The starting design is a 124-residue nanobody modelled against a YokE-like PH domain-containing protein from Erysipelothrix, which it meets mainly through CDR2 and CDR3.

Target: MKLKLDKQYLTELMQTYGTPGVESHAIYAVQQKAFTVTMSPKILILEPNVIVILSLHPFSLKVNSVETYRLDGNTQVIAKRGILFYKLKLKVNGKKVFKANVNKTVMGLNDIQKPGIQALLKY

Starting design: QVQLVESGGGLVQAGGSLRLSCAASGRIPSDYVMGWFRRAPGKEREFVATIYWSSGETFYTDSVKGRFTISRDHAKNTVSLQMNSLRPEDTAVYYCAALRYNAFSGSLFEIAYWGQGTRVTVSA

Modelled complex:
């Protein structure tokens, strides 16, 4: 069991939780917290009409939960550029349903993370 | 620099209990996570339990949930692991560790310090 994501595990997650035959991208994100040092790692699978959010256990990296958001006319994807990360928000019917920091770089995964960020910004 | 010394390992029958302790020889930064990892014979080291030093929030690997409890004591500068309902598959060398946050890692934390380990053997 490893403390770090690698490309093989990320590919397995995309195959398991993504839609077969649909072009997709993955990004690593950390859930934004207030008043604590507690961090919640996330993998977002970005598809044309769906965002799948995998919540990972921070120390085993196993998937704890899965959220799926359909990208219809009631869903907004908002990514604001910061110094080290993008501040990501998802809104459904005007209500914030998800927020996280999307790291601009991830050691050993930049060839996945950087294209994934470009896909995120196209929404 | 922090040094970590584990104690409390030993031989115990299945169904029994042990309490491991980890003493730190220096100030643990408030944003660190303290934890226990284990290595069973012929296997890689695996995560067991962690605790945020400041907040006290805990995390466990699935196989120990409900049986193991991690705690910390700021006054004694220690981290402990209460292990109940022990099973033969819990047999391993248990290591105390201090983890620091790395915003750019593919995980949230990296190991800053390891202890030397304490052996736990659970007999059938």
């Amino acid at each position: 069991m490893k403390l770090k994501l690698d490309k093989q595990y990320l590919t397995e997650l995309m195959q398991t939780y993504g839609t077969p035959g649909v072009e997709s991208h993955a990004i690593y994100a950390v859930q934004q917290k207030a008043f604590t040092v507690t961090m919640s790692p996330k993998i977002l699978i970005l598809e044309p009409n769906v965002i799948v959010i995998l919540s990972l256990h921070p120390f085993s990296l196993k998937v704890n939960s899965v959220e799926t958001y359909r990208l219809d006319g009631n869903t907004q994807v908002i990514a604001k550029r910061g110094i080290l990360f993008y501040k990501l928000k998802l809104k459904v019917n005007g209500k914030k349903v998800f927020k996280a920091n999307v790291n601009k770089t991830v050691m050993g995964l930049n060839d996945i993370q950087k294209p994934g960020i470009q896909a995120l910004l196209k929404y | 620099q922090v040094q970590l010394v584990e104690s409390g390992g030993g031989l115990v029958q299945a169904g029994g209990s042990l309490r491991l302790s980890c003493a730190a020889s220096g100030r643990i930064p408030s944003d660190y996570v303290m934890g226990w990892f284990r290595r069973a014979p012929g296997k890689e080291r695996e995560f067991v339990a962690t605790i945020y030093w400041s907040s006290g929030e805990t995390f466990y690997t699935d196989s120990v949930k409900g049986r193991f409890t991690i705690s910390r004591d700021h006054a004694k500068n220690t981290v402990s692991l209460q292990m109940n309902s022990l099973r033969p598959e819990d047999t391993a060398v248990y290591y105390c560790a201090a983890l620091r946050y790395n915003a750019f890692s593919g995980s949230l934390f990296e190991i800053a310090y390891w202890g030397q380990g304490t052996r736990v053997t659970v007999s059938a």

Numbering runs sequentially along each chain, not by an antibody scheme. Binder V33, F47, T50, F59, L99 and F109 gather around the target's own F59, a loop residue. CDR2 lies against target V37 to M39, while CDR3 hydrogen-bonds through its backbone to target L5, N103 and M107. All structures and binding outcomes here are computed, not measured. Each round alters the reference, the best design so far, and only improvements are carried forward.

Round 1 examines S54P+E57D+Y101E, and the predicted result is a loss of binding relative to the reference. Binder E57 had hydrogen-bonded to target T38, and binder Y101 had rested on target M39. The variant has no reliable pose, so the cause is conjecture: aspartate may fall short, glutamate suits methionine poorly, and proline may distort CDR2.

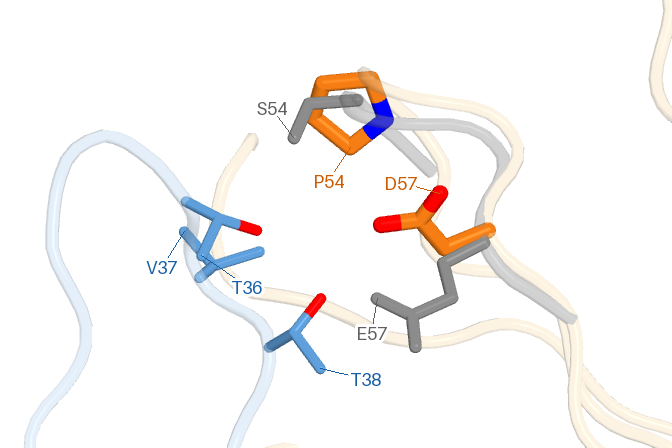
E57D and S54P are laid onto the earlier pose near target T36, V37 and T38, with old side chains gray, new ones orange and target residues blue. Throughout, dashed lines are the polar contacts of just the one model drawn; the discussion ignores those that don't recur across predictions.

In round 2, Y101W+F104L+L108E decreases predicted affinity. In the reference, binder Y101 meets target M39, F104 meets target L84, and L108 sits on target V30, M39 and P41. The variant cannot be placed with confidence. A charge on that nonpolar patch is a plausible cost, though either aromatic replacement could contribute.

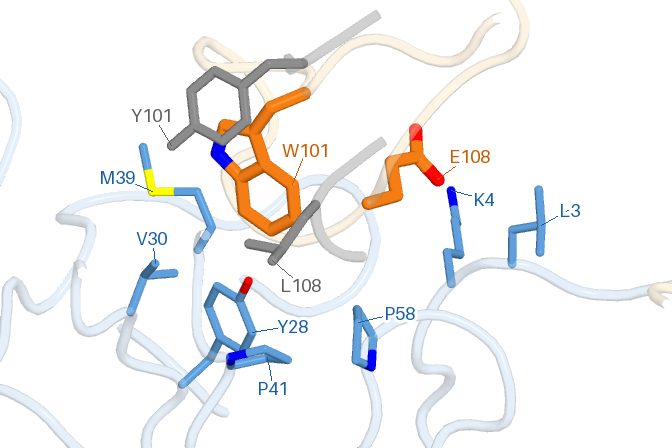
L108E and Y101W are shown with target residues including V30, M39 and P41.

Round 3's F59R+G106S is predicted to be strongly affinity-lowering. Binder F59 had spanned target H57, P58 and F59, and binder G106 had paired with the backbone of target L5. No dependable pose emerges. Arginine may replace the flat ring poorly, or serine may disturb the backbone pairing.

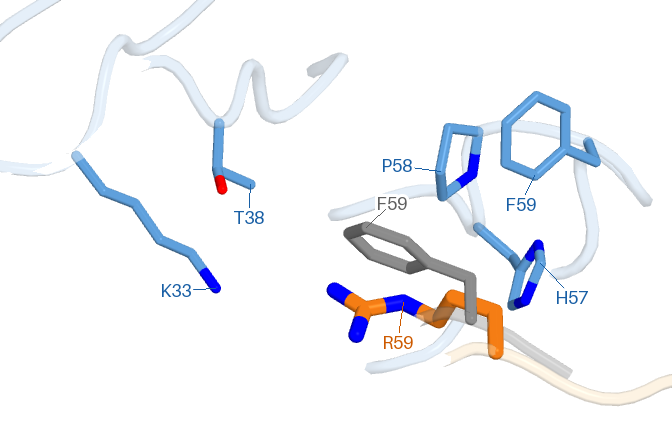
F59R is shown near target H57, P58 and F59.

For S55A+Y101F+A103P in round 4, the predicted binding outlook is positive, and the variant becomes the reference. Binder F101 still lies on target M39, P103 keeps the backbone hydrogen bond to target N103, and A55 only grazes the target. Binder Y52 loses its bond to target M39, so the contacts do not explain the gain. Proline may help by stiffening CDR3, but it is not tested alone.

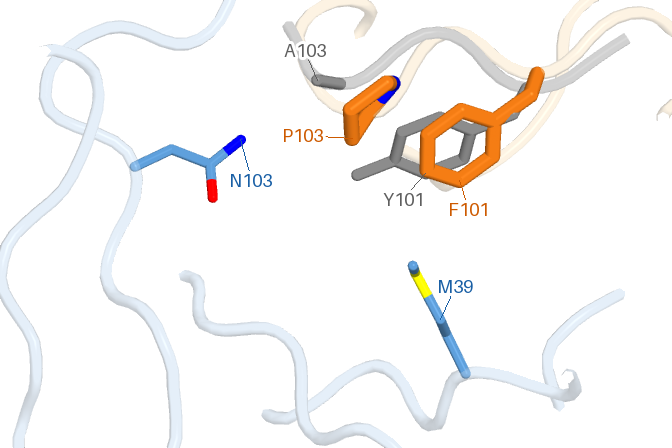
A103P and Y101F are shown with target M39 and N103.

Round 5 examines F109W, and the result is predicted parity with the reference, which stays. Either ring rests on target F59, while binder F104 loses contact with target N103. The larger indole appears tolerated but finds no new partner.

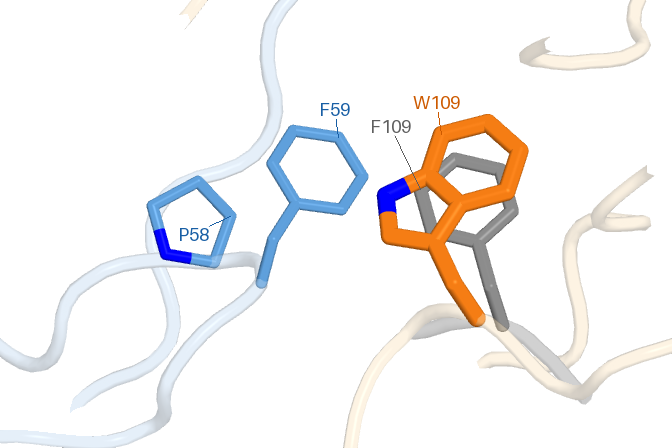
F109W is shown with target P58 and F59.

In round 6, T50V+G106A lowers expected affinity. Binder V50 touches target F59, as threonine did. Binder A106 now leans on target L5, but trades its backbone pairing with that residue for a hydrogen bond to target Y28. That trade or the loss of the threonine hydroxyl could be responsible.

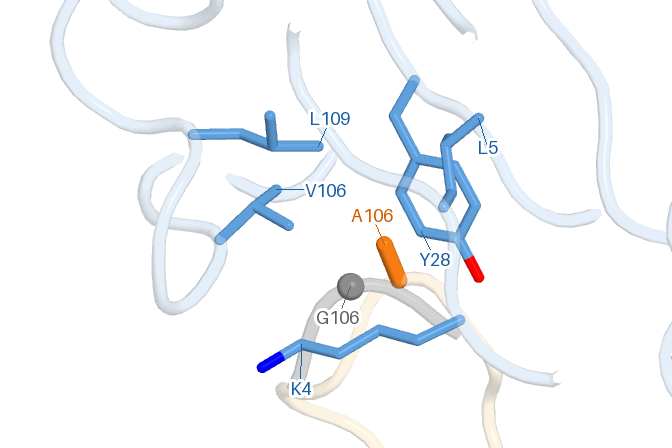
G106A is shown with target residues including L5 and Y28.

Round 7's S30D is predicted to be affinity-preserving and is not kept. Neither serine nor aspartate at this CDR1 position holds a steady contact with the target, which probably explains why the added charge matters little.

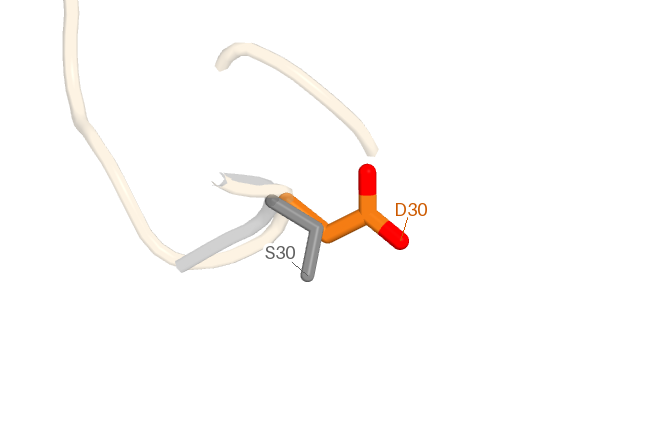
S30D is shown with no target residue close enough to draw.

For L99I+S107Y in round 8, the computed binding outlook is negative. Binder L99 had touched target F59, and binder S107 had hydrogen-bonded to target L3 and Y28. The variant's placement is uncertain. Tyrosine may be too bulky for the serine's site, or isoleucine's branching may shift the base of CDR3.

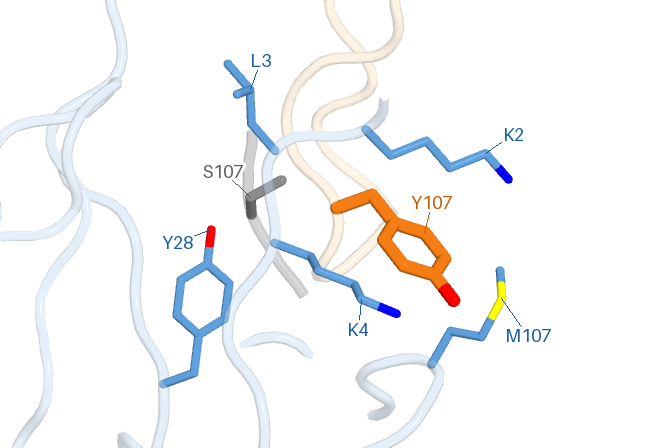
S107Y is shown near target L3, K4 and Y28.

Round 9 examines G106A+F109W, and the result is a large predicted gain, making this the reference. Binder A106 keeps the backbone pairing with target L5, adds another with target M107, and nestles against target L5, G108 and L109. Binder W109 stays on target F59 and hydrogen-bonds to the backbone of target P58, something a phenylalanine ring cannot do. Binder Y52 regains its bond to target M39 and binder D31 reaches target V37, although binder S107 loses its bond to target L3.

F109W alone was neutral, and G106A lost ground alongside T50V. The two may therefore cooperate to reseat CDR3, but without G106A on its own, their shares cannot be separated.

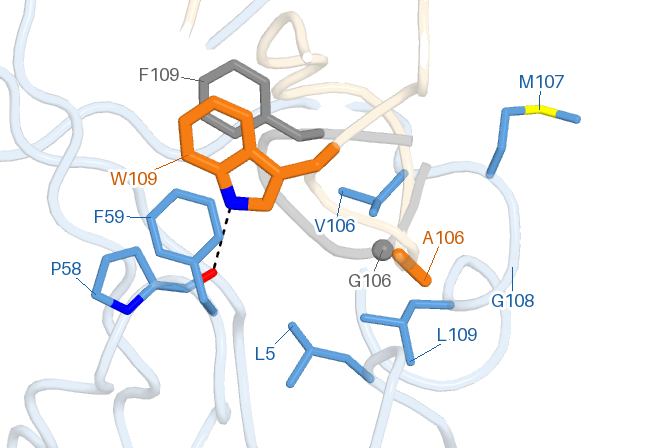
G106A and F109W are shown with target residues including L5, P58, F59 and M107.

In round 10, D31T+W109F sharply decreases predicted affinity. Binder F109 still touches target F59 but gives up the bond to target P58, and binder T31 loses hold of target V37. The bond from binder Y52 to target M39 also goes. This fits a role for the indole NH, although the CDR1 substitution may share the blame.

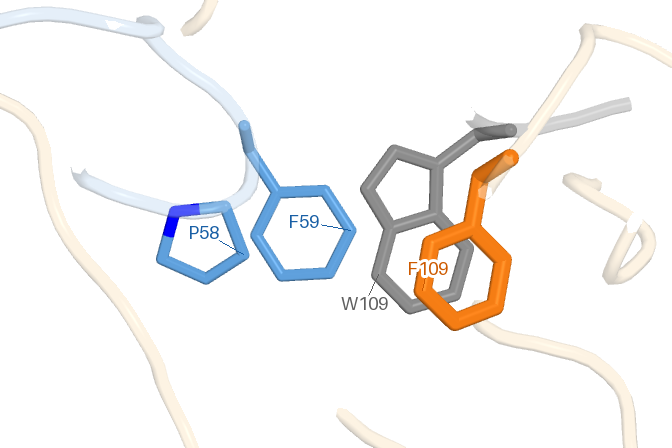
W109F is shown with target P58 and F59.

Round 11's F101Y+P103T+S105W is modelled as strongly affinity-lowering. Binder W105 gains contact with target K4 and M107, but T103 lacks the backbone bond to target N103, Y101 loses target V30, and F104 leaves target L84 and N103. New contact at one position apparently cannot repay unseating its neighbours.

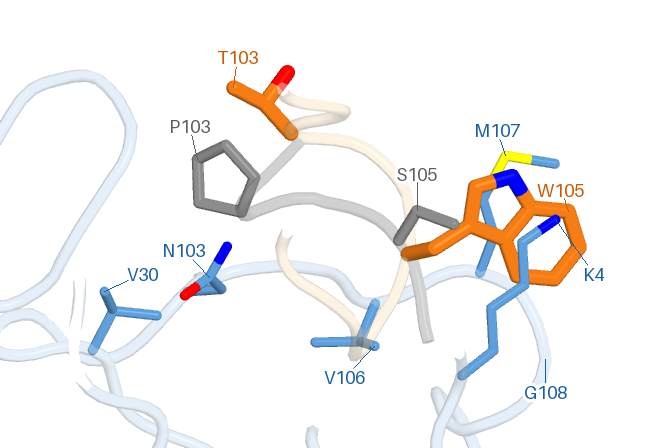
S105W and P103T are shown near target K4, N103 and M107.

For S105L+S107A in round 12, the predicted binding outlook is strongly negative. Both serines had only brushed the target, whereas L105 meets target M107 and A107 meets target K4 and L61. Meanwhile, binder D31, Y52 and F101 lose their respective links to target V37, M39 and V30. The more hydrophobic loop may draw the binder into a poorer position.

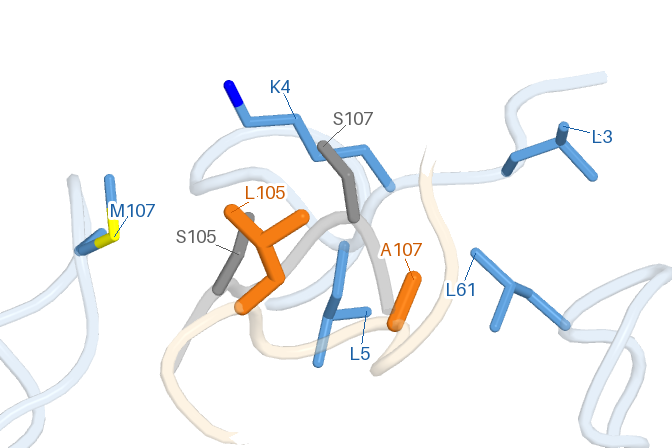
S107A and S105L are shown near target K4, L61 and M107, with the old binder laid onto the new pose.

Round 13 examines L99V+F104H, and the result is a large predicted loss. Binder H104 retains the backbone pairing with target M107 but no longer lies against target L84 and N103. Binder L99 had made only marginal contact, so the smaller, more polar ring is the likelier cause, though valine could also alter the loop's support.

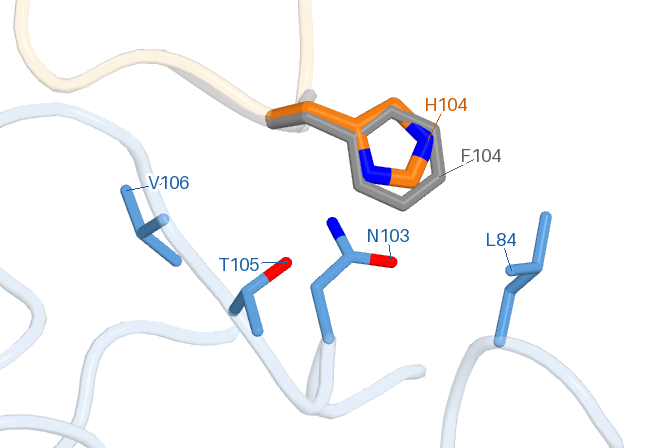
F104H is shown with target L84, N103, T105 and V106.

In round 14, F59V alone greatly decreases the binder's predicted affinity. Valine still reaches target F59 but not target H57 or P58. Farther away, binder Y52 loses its bond to target M39 and binder L108 leaves target P41. Hydrophobicity is evidently not enough here: the ring's breadth seems necessary to cover this loop.

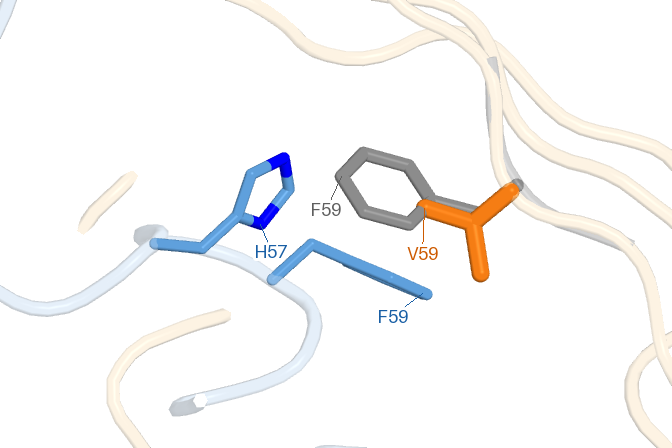
F59V is shown with target H57 and F59, with the old binder laid onto the new pose.

Round 15's Y52M+S107E is predicted to be affinity-lowering. Binder M52 stays on target T38 but has no hydroxyl to offer the backbone of target M39. Binder E107 touches target K4 without forming a salt bridge, and binder F47 leaves target H57 and F59. Either substitution could underlie the loss.

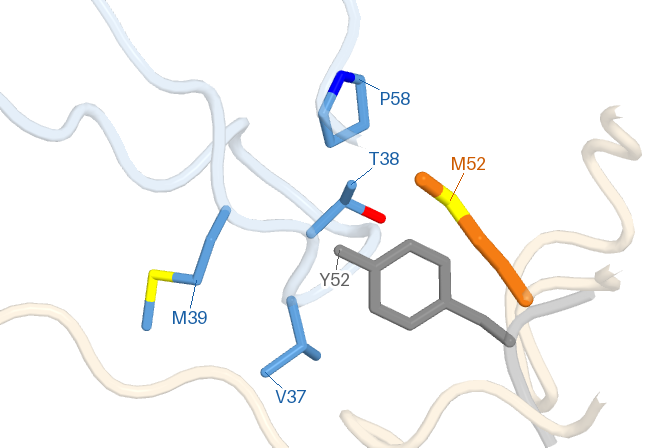
Y52M is shown with target V37, T38, M39 and P58.

For A55H in round 16, the predicted binding outlook is positive, and the substitution is kept. Alanine had scarcely reached target T36 and T38, whereas histidine rests on the first and hydrogen-bonds to the second. A polar ring plausibly suits threonines, which offer both methyl and hydroxyl groups.

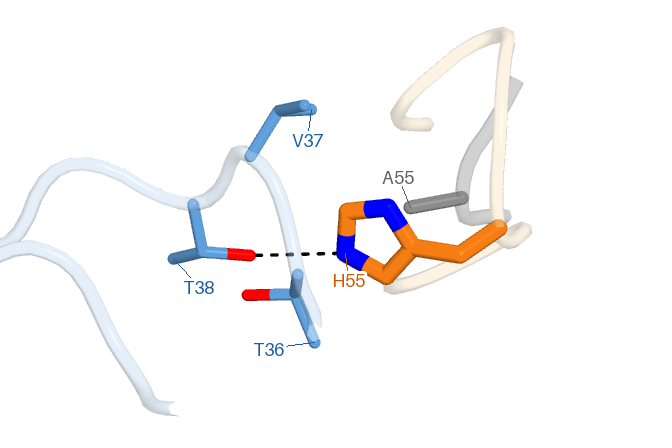
A55H is shown with target T36, V37 and T38.

The best design overall is this round 16 variant, which carries S55H+Y101F+A103P+G106A+F109W relative to the start. It is predicted to bind far better than the starting design, with a confidently modelled interface.

Final design: QVQLVESGGGLVQAGGSLRLSCAASGRIPSDYVMGWFRRAPGKEREFVATIYWSHGETFYTDSVKGRFTISRDHAKNTVSLQMNSLRPEDTAVYYCAALRFNPFSASLWEIAYWGQGTRVTVSA

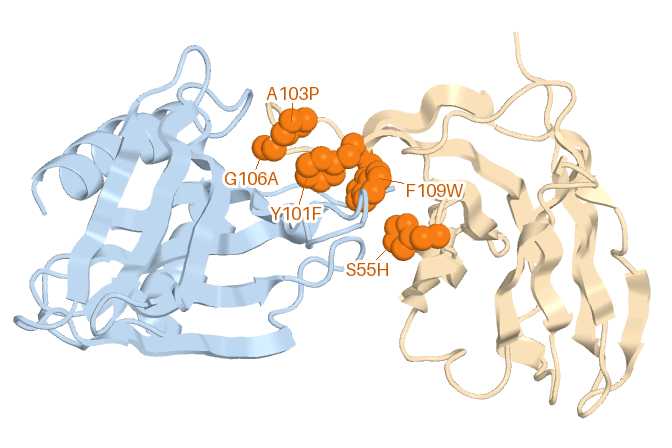
The whole final complex is shown with the target pale blue, the binder pale orange and side chains that differ from the start as orange spheres.

The predictions favor aromatic cover for the target's H57 to F59 loop, supplied by binder F47, F59 and W109, with the tryptophan also bonding to the backbone of target P58. Along target T36 to M39, they favor side chains that hydrogen-bond: binder Y52, H55 and E57. In the final model, binder E57 and D62 also form salt bridges with target K33 and K62, respectively.

In CDR3, they favor nonpolar F101, F104 and L108, along with P103 and a small A106 whose backbones bond to target N103, L5 and M107. That alanine is supported only in company with W109. They argue against shrinking binder F59 and, less certainly because the substitutions came in groups, against acids at binder 101 or 108, a polar ring at 104, bulk at 105 or 107, and giving up Y52. Added contact tends to be favored when the existing backbone hydrogen bonds and aromatic packing survive it.